# Tuning a minibinder against a SleB domain protein

The starting design is a helical minibinder of 63 residues, and the modelling cannot place it on its target with any certainty. That target is a cell wall hydrolase SleB domain-containing protein, possibly just one domain of it.

Target sequence: MKLTAIIVSFLLSFNGTVEAAPTLKEQKQINCIATAVYFEARGSSTEGQAAVGQVIRNRVNSVGFPQTYCGVVYQKGQFSWTKHKNLKIKDRKSWEEAKKIAAVTYYLGWPDSLVGNSTYFHSGKKPYWTKSVSKVTKIDGHKFYQIKS

Starting design: DEASDEGAVRMYRLSLRALRARRRARGLDSPEDLREAEEEINRIFAPYMSPELLARARRAWRE

Predicted starting complex, target first:
Amino acid sequence: MKLTAIIVSFLLSFNGTVEAAPTLKEQKQINCIATAVYFEARGSSTEGQAAVGQVIRNRVNSVGFPQTYCGVVYQKGQFSWTKHKNLKIKDRKSWEEAKKIAAVTYYLGWPDSLVGNSTYFHSGKKPYWTKSVSKVTKIDGHKFYQIKS
Amino acid sequence: DEASDEGAVRMYRLSLRALRARRRARGLDSPEDLREAEEEINRIFAPYMSPELLARARRAWRE
Repeated sequence: MKLTAIIVSFLLSFNGTVEAAPTLKEQKQINCIATAVYFEARGSSTEGQAAVGQVIRNRVNSVGFPQTYCGVVYQKGQFSWTKHKNLKIKDRKSWEEAKKIAAVTYYLGWPDSLVGNSTYFHSGKKPYWTKSVSKVTKIDGHKFYQIKS
Repeated sequence: DEASDEGAVRMYRLSLRALRARRRARGLDSPEDLREAEEEINRIFAPYMSPELLARARRAWRE
């Protein structure tokens, strides 16, 4: 009879509400996004970190960029910190925050009102390439740009 | 610490609000659709929050 099966099913239901983990392939891509958010935007507002993540997502979905998140993040010449051989993530709090931003970026993306279709950003002095793009917004110390249509 | 926890709850809220807005734009705003959006956000955030913090974020969303 099924009394034992009922008890097991009930207990499994409680255990079965534990989160569904990302696959190893998904986690690798999420970690690449998180690394970029960490080094580009740690210490920024939630919106500033999300904005950097959204640019990376927009690139993945754009012609002319690599089609994976790790491809975009580690694209030669895009992020200077990728050249450092022994770069370490030492700020645990910022890293945990970057991972949460990265998960949302990977699975959902961020609202259009944040940075729209922006695929470029900078802080500090205006780069030469800003003549080829339109400014979309500024968040914290970063300015965000999309390709002119 | 408490500052990190507050940040995580804020990210949860922003993400759920964004998801519901996108679904509402497609006509998916019934009580069932709203529950499904929350369940999706919970699945996405579960690996990155303690069960206690996730429960706190869910309570804060519901007031």

Nothing here comes from a binding experiment; every structure and every effect is predicted. Each mutant is made from the best design so far and compared with it. Mutations always refer to the binder.

## The binder's first and second helices

Q: Ser15, in the first helix, has no known partner while the pose is unsettled. Relative to the starting design, is Ser15Glu predicted to be a tighter or a looser binder?

A: Looser. The mutant has no reliable pose either, so no contact can explain the loss.

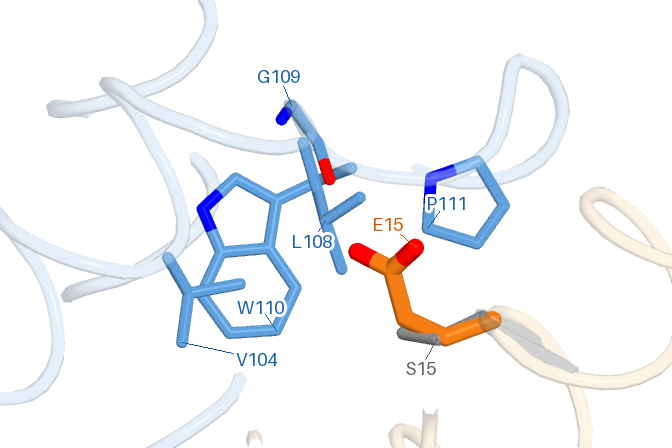
Ser15Glu near target Val104 and Leu108 to Pro111, with the old binder laid onto the new pose; the old side chain is gray, the new one orange and the target's residues blue. These views use one predicted model apiece and draw its polar contacts as dashes; the text goes by what most predictions agree on, which may be fewer bonds.

Q: Arg43, in the second helix, also has no established contact. Does Arg43Lys weaken predicted binding?

A: No, it is about unchanged. Lysine keeps the positive charge, and the binder's placement stays uncertain.

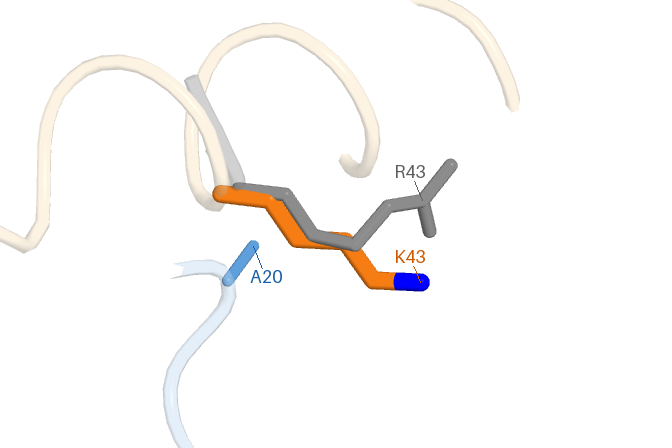
Arg43Lys, shown with target Ala20.

Q: Can you say whether Arg43Ile, which replaces that charge with a branched hydrocarbon, tends to improve or spoil predicted binding?

A: It seems to do neither, and no dependable pose appears. Arginine, lysine and isoleucine fare alike, suggesting that position 43 matters little in this design.

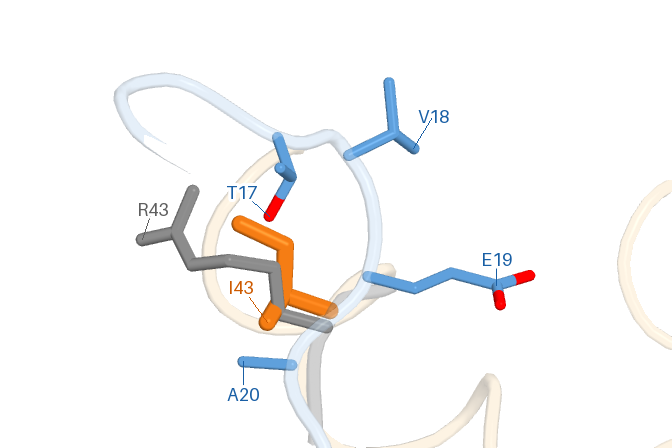
Arg43Ile, shown with target Thr17, Val18, Glu19 and Ala20.

Q: Ala46, further along the second helix, has no assignable partner. Is the modelled interaction likely to be reinforced by Ala46Arg?

A: No, it is likely left as is. Adding a long, positive side chain does not settle the binder on the target.

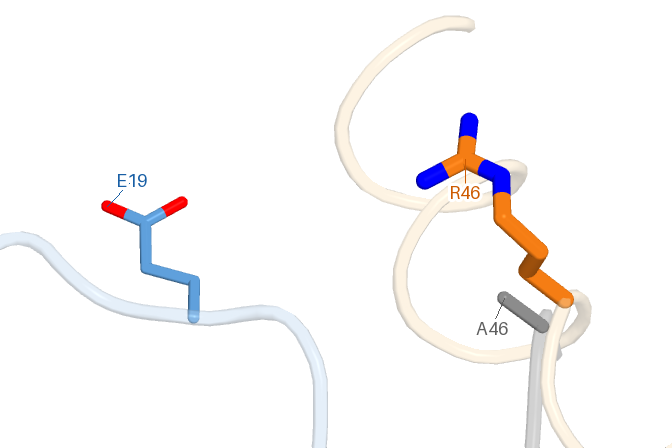
Ala46Arg, shown with target Glu19.

Q: Ala8, in the first helix, likewise lacks a defined contact. Which better describes Ala8Val in the predictions: a stronger binder than the starting design, or a weaker one?

A: Neither; it is roughly equivalent. With a little more hydrophobic bulk here, the pose remains unresolved.

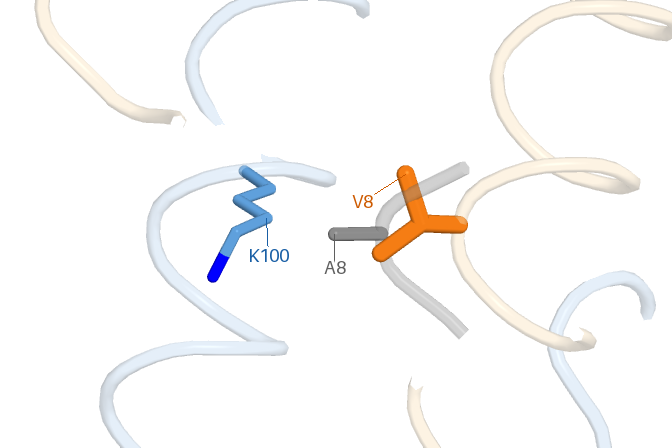
Ala8Val, shown with target Lys100.

Q: Ala3 lies near the start of that helix, with no identified partner. Is Ala3Arg expected to bind more tightly or more loosely?

A: Neither; its predicted affinity is close to that of the starting design, and its placement is still in doubt.

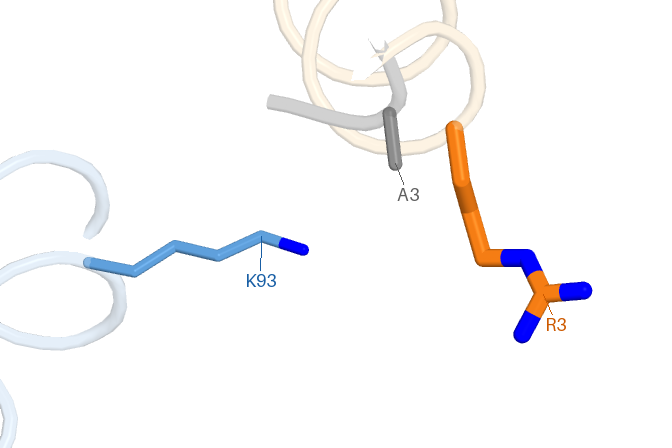
Ala3Arg, shown with target Lys93.

Q: Met11 is a flexible, hydrophobic residue of the first helix whose contacts cannot yet be read. Does Met11Tyr make the design a weaker binder in the predictions?

A: Yes, weaker. A rigid aromatic ring may be harder to accommodate than methionine, although there is no trustworthy pose to confirm that.

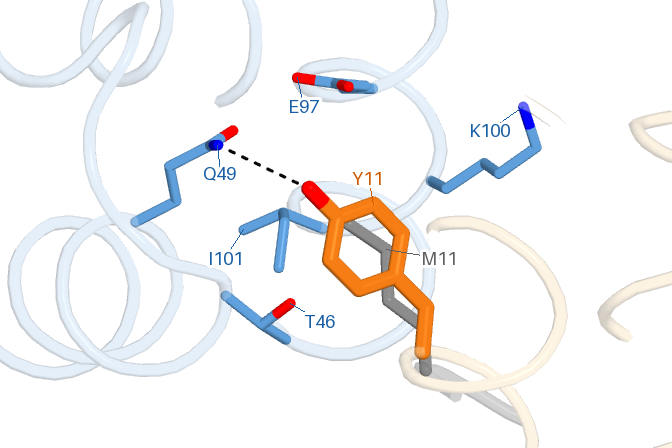
Met11Tyr, shown with target Thr46, Gln49, Glu97, Lys100 and Ile101.

Q: Would you expect Met11Glu, which puts a negative charge at the same position, to improve or spoil binding?

A: It is predicted to spoil it, again without a clear pose. Taken with the tyrosine result, this hints that position 11 prefers a nonpolar side chain without a ring.

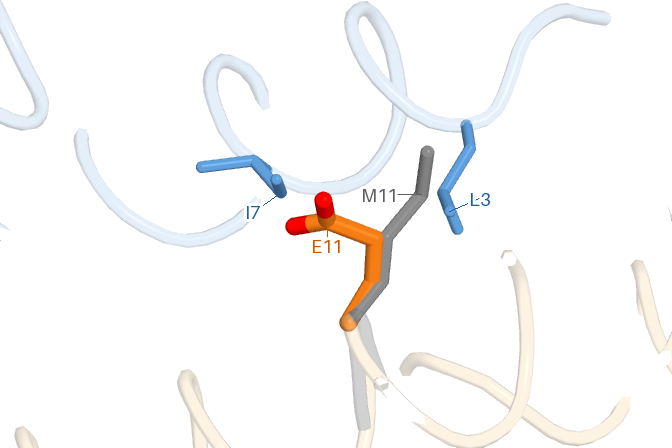
Met11Glu with target Leu3 and Ile7, the old binder laid onto the new pose.

Q: Phe45, in the second helix, has no target contact that can be relied on. Is the modelled interaction likely to be reinforced by Phe45Leu?

A: Yes, and by a large margin. The binder now takes up a definite pose, with Leu45 resting against the target's Val104. Leucine stays hydrophobic but is smaller than phenylalanine, which may let the binder's helices seat against the target helix that carries Val104. Phe45Leu is carried forward, giving a new best design so far.

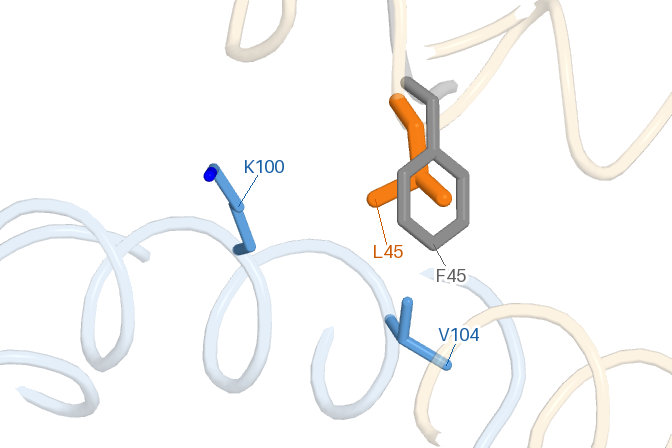
Phe45Leu, shown with target Lys100 and Val104.

## Around the target's Thr46, Glu47 and Leu108

Q: The binder's Arg10, in the first helix, leans on target Thr46. Which better describes Arg10His in the predictions: stronger than the best design so far, or weaker?

A: Neither; the two are about equal. His10 keeps the Thr46 contact and both touches and hydrogen-bonds to target Glu47. Elsewhere, binder Met11 reaches Thr46 and binder Ile44 reaches target Leu108. These extra contacts bring no evident gain, perhaps because an exposed hydrogen bond only replaces one with water. Arg10 stays.

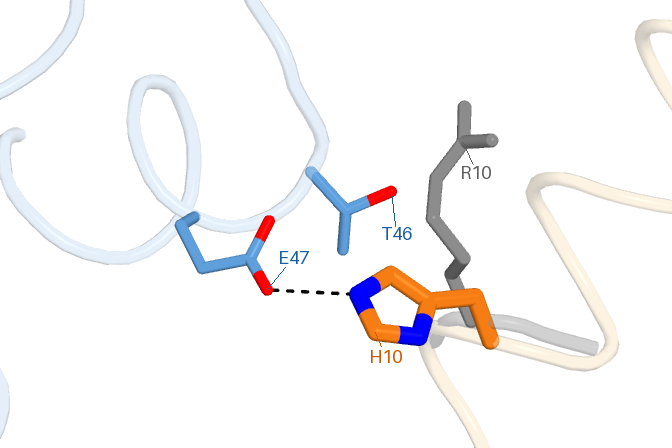
Arg10His, shown with target Thr46 and Glu47.

Q: The binder's Gly7, in the first helix, just grazes target Thr46, while Trp61, in the third helix, has no lasting contact with the target. Is Gly7Thr + Trp61Leu predicted to be tighter or looser than the best design so far?

A: Tighter. Thr7 brushes target Glu97 as well as Thr46, and Leu61 still has no steady partner. Replacing glycine may steady the helix and add a little contact surface, while Leu61 could act through the binder's own fold. Neither mutation is tested alone, so the credit cannot be divided. Both are carried forward.

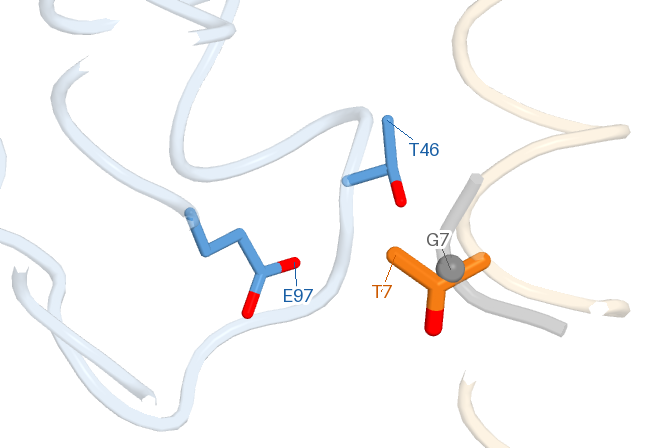
Gly7Thr, shown with target Thr46 and Glu97.

Q: The binder's Leu14, in the middle of the first helix, nestles against target Glu47, Trp110 and Pro111. Does Leu14Lys weaken predicted binding?

A: Yes, greatly, and the binder no longer holds a reliable pose. Lysine might seem a good partner for Glu47, but the tryptophan and proline rings form a nonpolar surface. Losing leucine's fit there, and pushing a charge against it, probably costs more than an ion pair could return.

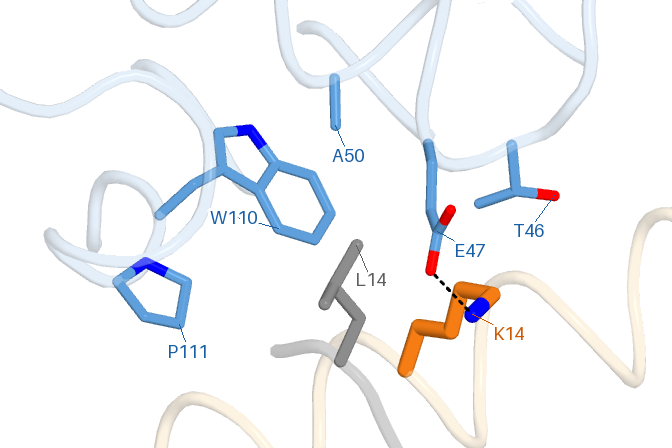
Leu14Lys, shown with target Thr46, Glu47, Ala50, Trp110 and Pro111.

Q: Further along the helix, binder Leu19 lies against target Leu108. Can you tell whether Leu19Asp tends to improve or spoil predicted binding?

A: It seems to do neither. Asp19 still touches Leu108, although binder Arg10 loses its contact with Thr46 and binder Arg22 loses its hydrogen bond to the Leu108 backbone. Position 19 probably sits at the rim, where a charge can stay in water, and those arginine contacts appear dispensable. Leu19 is retained.

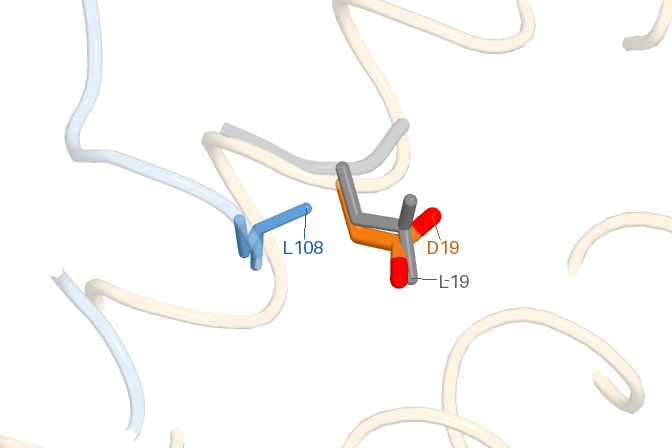
Leu19Asp, shown with target Leu108.

## The target's Trp110 and Pro111

Q: Back at binder Leu14, with its partners Glu47, Trp110 and Pro111, is the modelled interaction likely to be reinforced by Leu14Val?

A: No, it is likely undermined, and badly. Val14 touches target Thr46 and none of leucine's partners. Binder Arg10 leaves Thr46 and binder Arg17 leaves Pro111. Binder Ile44 gains a contact with Leu108, and binder Arg22 moves away from the like-charged target Arg57, but these shifts do not compensate. Valine is hydrophobic yet shorter, so together with the lysine result it suggests that this site needs both leucine's nonpolar character and its reach.

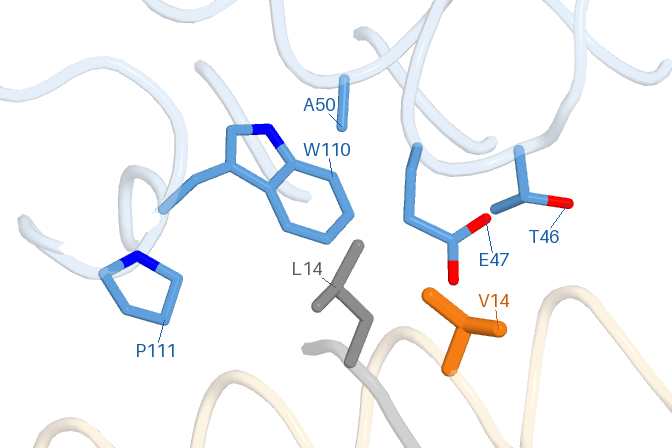
Leu14Val, shown with target Thr46, Glu47, Ala50, Trp110 and Pro111.

Q: One helical turn on, binder Arg17 rests on target Pro111. Which better describes Arg17Glu in the predictions: a stronger binder than the best design so far, or a weaker one?

A: Neither; it binds about equally in the model. Glu17 keeps the Pro111 contact and hydrogen-bonds to target Ser113, while binder Ser15 loses touch with Val104. Either side chain can presumably lay its carbon stem on the proline and leave its charged tip exposed. The mutation is not kept.

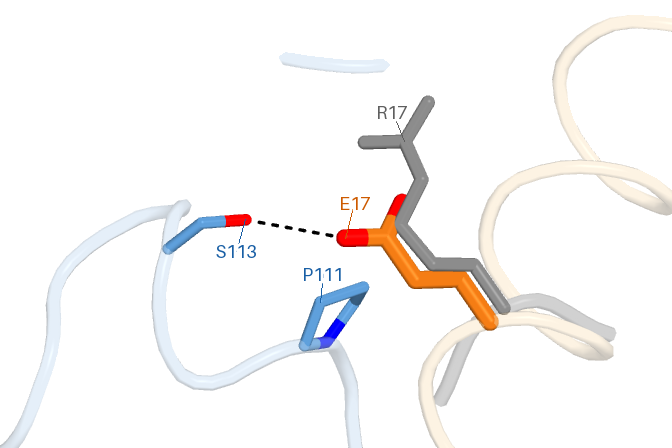
Arg17Glu, shown with target Pro111 and Ser113.

## Along the target helix from Lys99 to Leu108

Q: The binder's Ile44, in the second helix, sits on target Ala103, Val104 and Tyr107. Tyr48, in the loop that follows, covers target Lys99, Lys100 and Ala103. Is Ile44Arg + Tyr48His expected to bind more tightly or more loosely?

A: Far more loosely, by prediction. Arg44 keeps only Tyr107, His48 keeps only Ala103, and binder Ser15 comes away from Val104. A charged group is a poor match for alanine and valine, and the smaller histidine ring no longer reaches the lysines. Either change or both could be responsible.

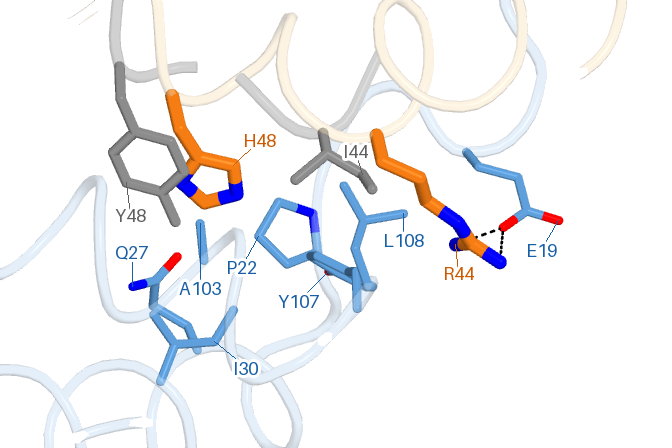
Ile44Arg + Tyr48His, shown with target Glu19, Pro22, Gln27, Ile30, Ala103, Tyr107 and Leu108.

Q: In the best design so far, binder Met11 lies against target Lys100 and Ile101. Does Met11Ile make it a weaker binder in the predictions?

A: No, a stronger one. Ile11 keeps both partners, while binder Ala8 now meets Lys100 and binder Ser15 meets Trp110. Compact and less flexible than methionine, isoleucine may let the first helix settle closer on Ile101 and the carbon chain of Lys100. That reading agrees with the losses for bulky tyrosine and charged glutamate, though those were tried in the starting design. Met11Ile is carried forward.

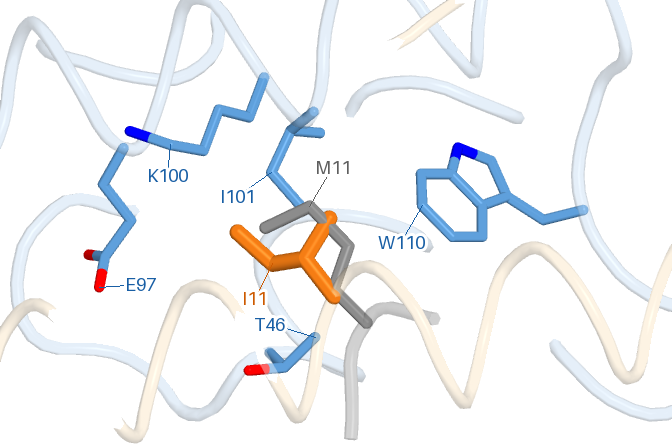
Met11Ile, shown with target Thr46, Glu97, Lys100, Ile101 and Trp110.

Q: Binder Ile44 still contacts target Ala103, Val104 and Tyr107. Would you expect Ile44Tyr to improve or spoil binding?

A: It is predicted to do neither. Tyr44 gives up Ala103 and Val104, keeps Tyr107 and adds Leu108, apparently trading one hydrophobic footing for another. Arginine, in the earlier double mutant, also left Ala103 and Val104 but found no such replacement. Ile44 stays.

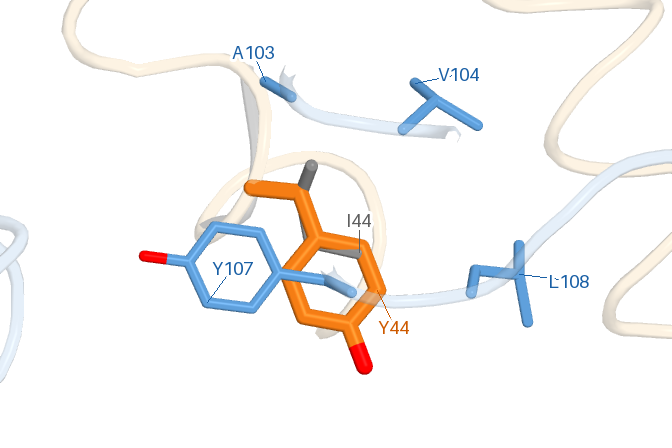
Ile44Tyr, shown with target Ala103, Val104, Tyr107 and Leu108.

## What the target wants from a binder

The best design overall is Gly7Thr + Met11Ile + Phe45Leu + Trp61Leu. It is predicted to bind far better than the starting design, through an interface that is modelled with confidence.

Final design: DEASDETAVRIYRLSLRALRARRRARGLDSPEDLREAEEEINRILAPYMSPELLARARRALRE

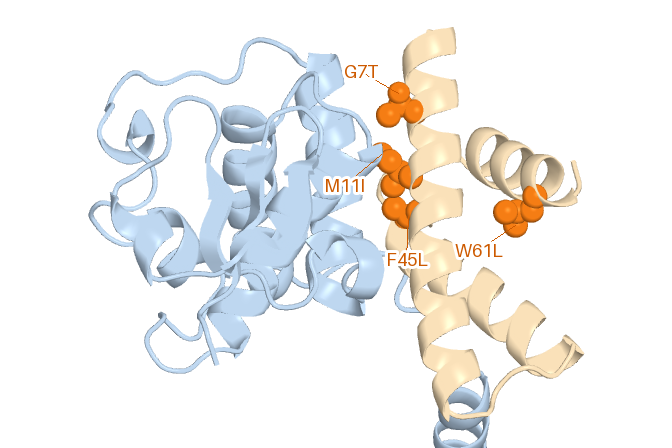
The whole final complex, with the target pale blue, the binder pale orange and the side chains that differ from the start as orange spheres.

The predictions favor medium-sized aliphatic side chains at the center of the interface. On the binder, that means leucine at 45 against target Lys100 and Val104, isoleucine at 11 against Lys100 and Ile101, and leucine at 14 against Glu47, Trp110 and Pro111. Binder Ser15 and Ala18 add contacts with Trp110. Position 44 accepts isoleucine or tyrosine beside target Tyr107, and Tyr48 covers target Lys99 and Ala103. Thr7, which ends up against target Glu97, is favored together with Leu61, as a pair.

The edges look more forgiving. Binder Asp1 forms a salt bridge with target Lys93, but its worth is untested, and changing the charge at positions 10, 17 or 19 makes little predicted difference, even when a hydrogen bond is gained.

The predictions argue against phenylalanine at 45, lysine or the shorter valine at 14, and arginine at 44 combined with histidine at 48. On the less certain evidence of the starting design, they also disfavor tyrosine or glutamate at 11 and glutamate at 15.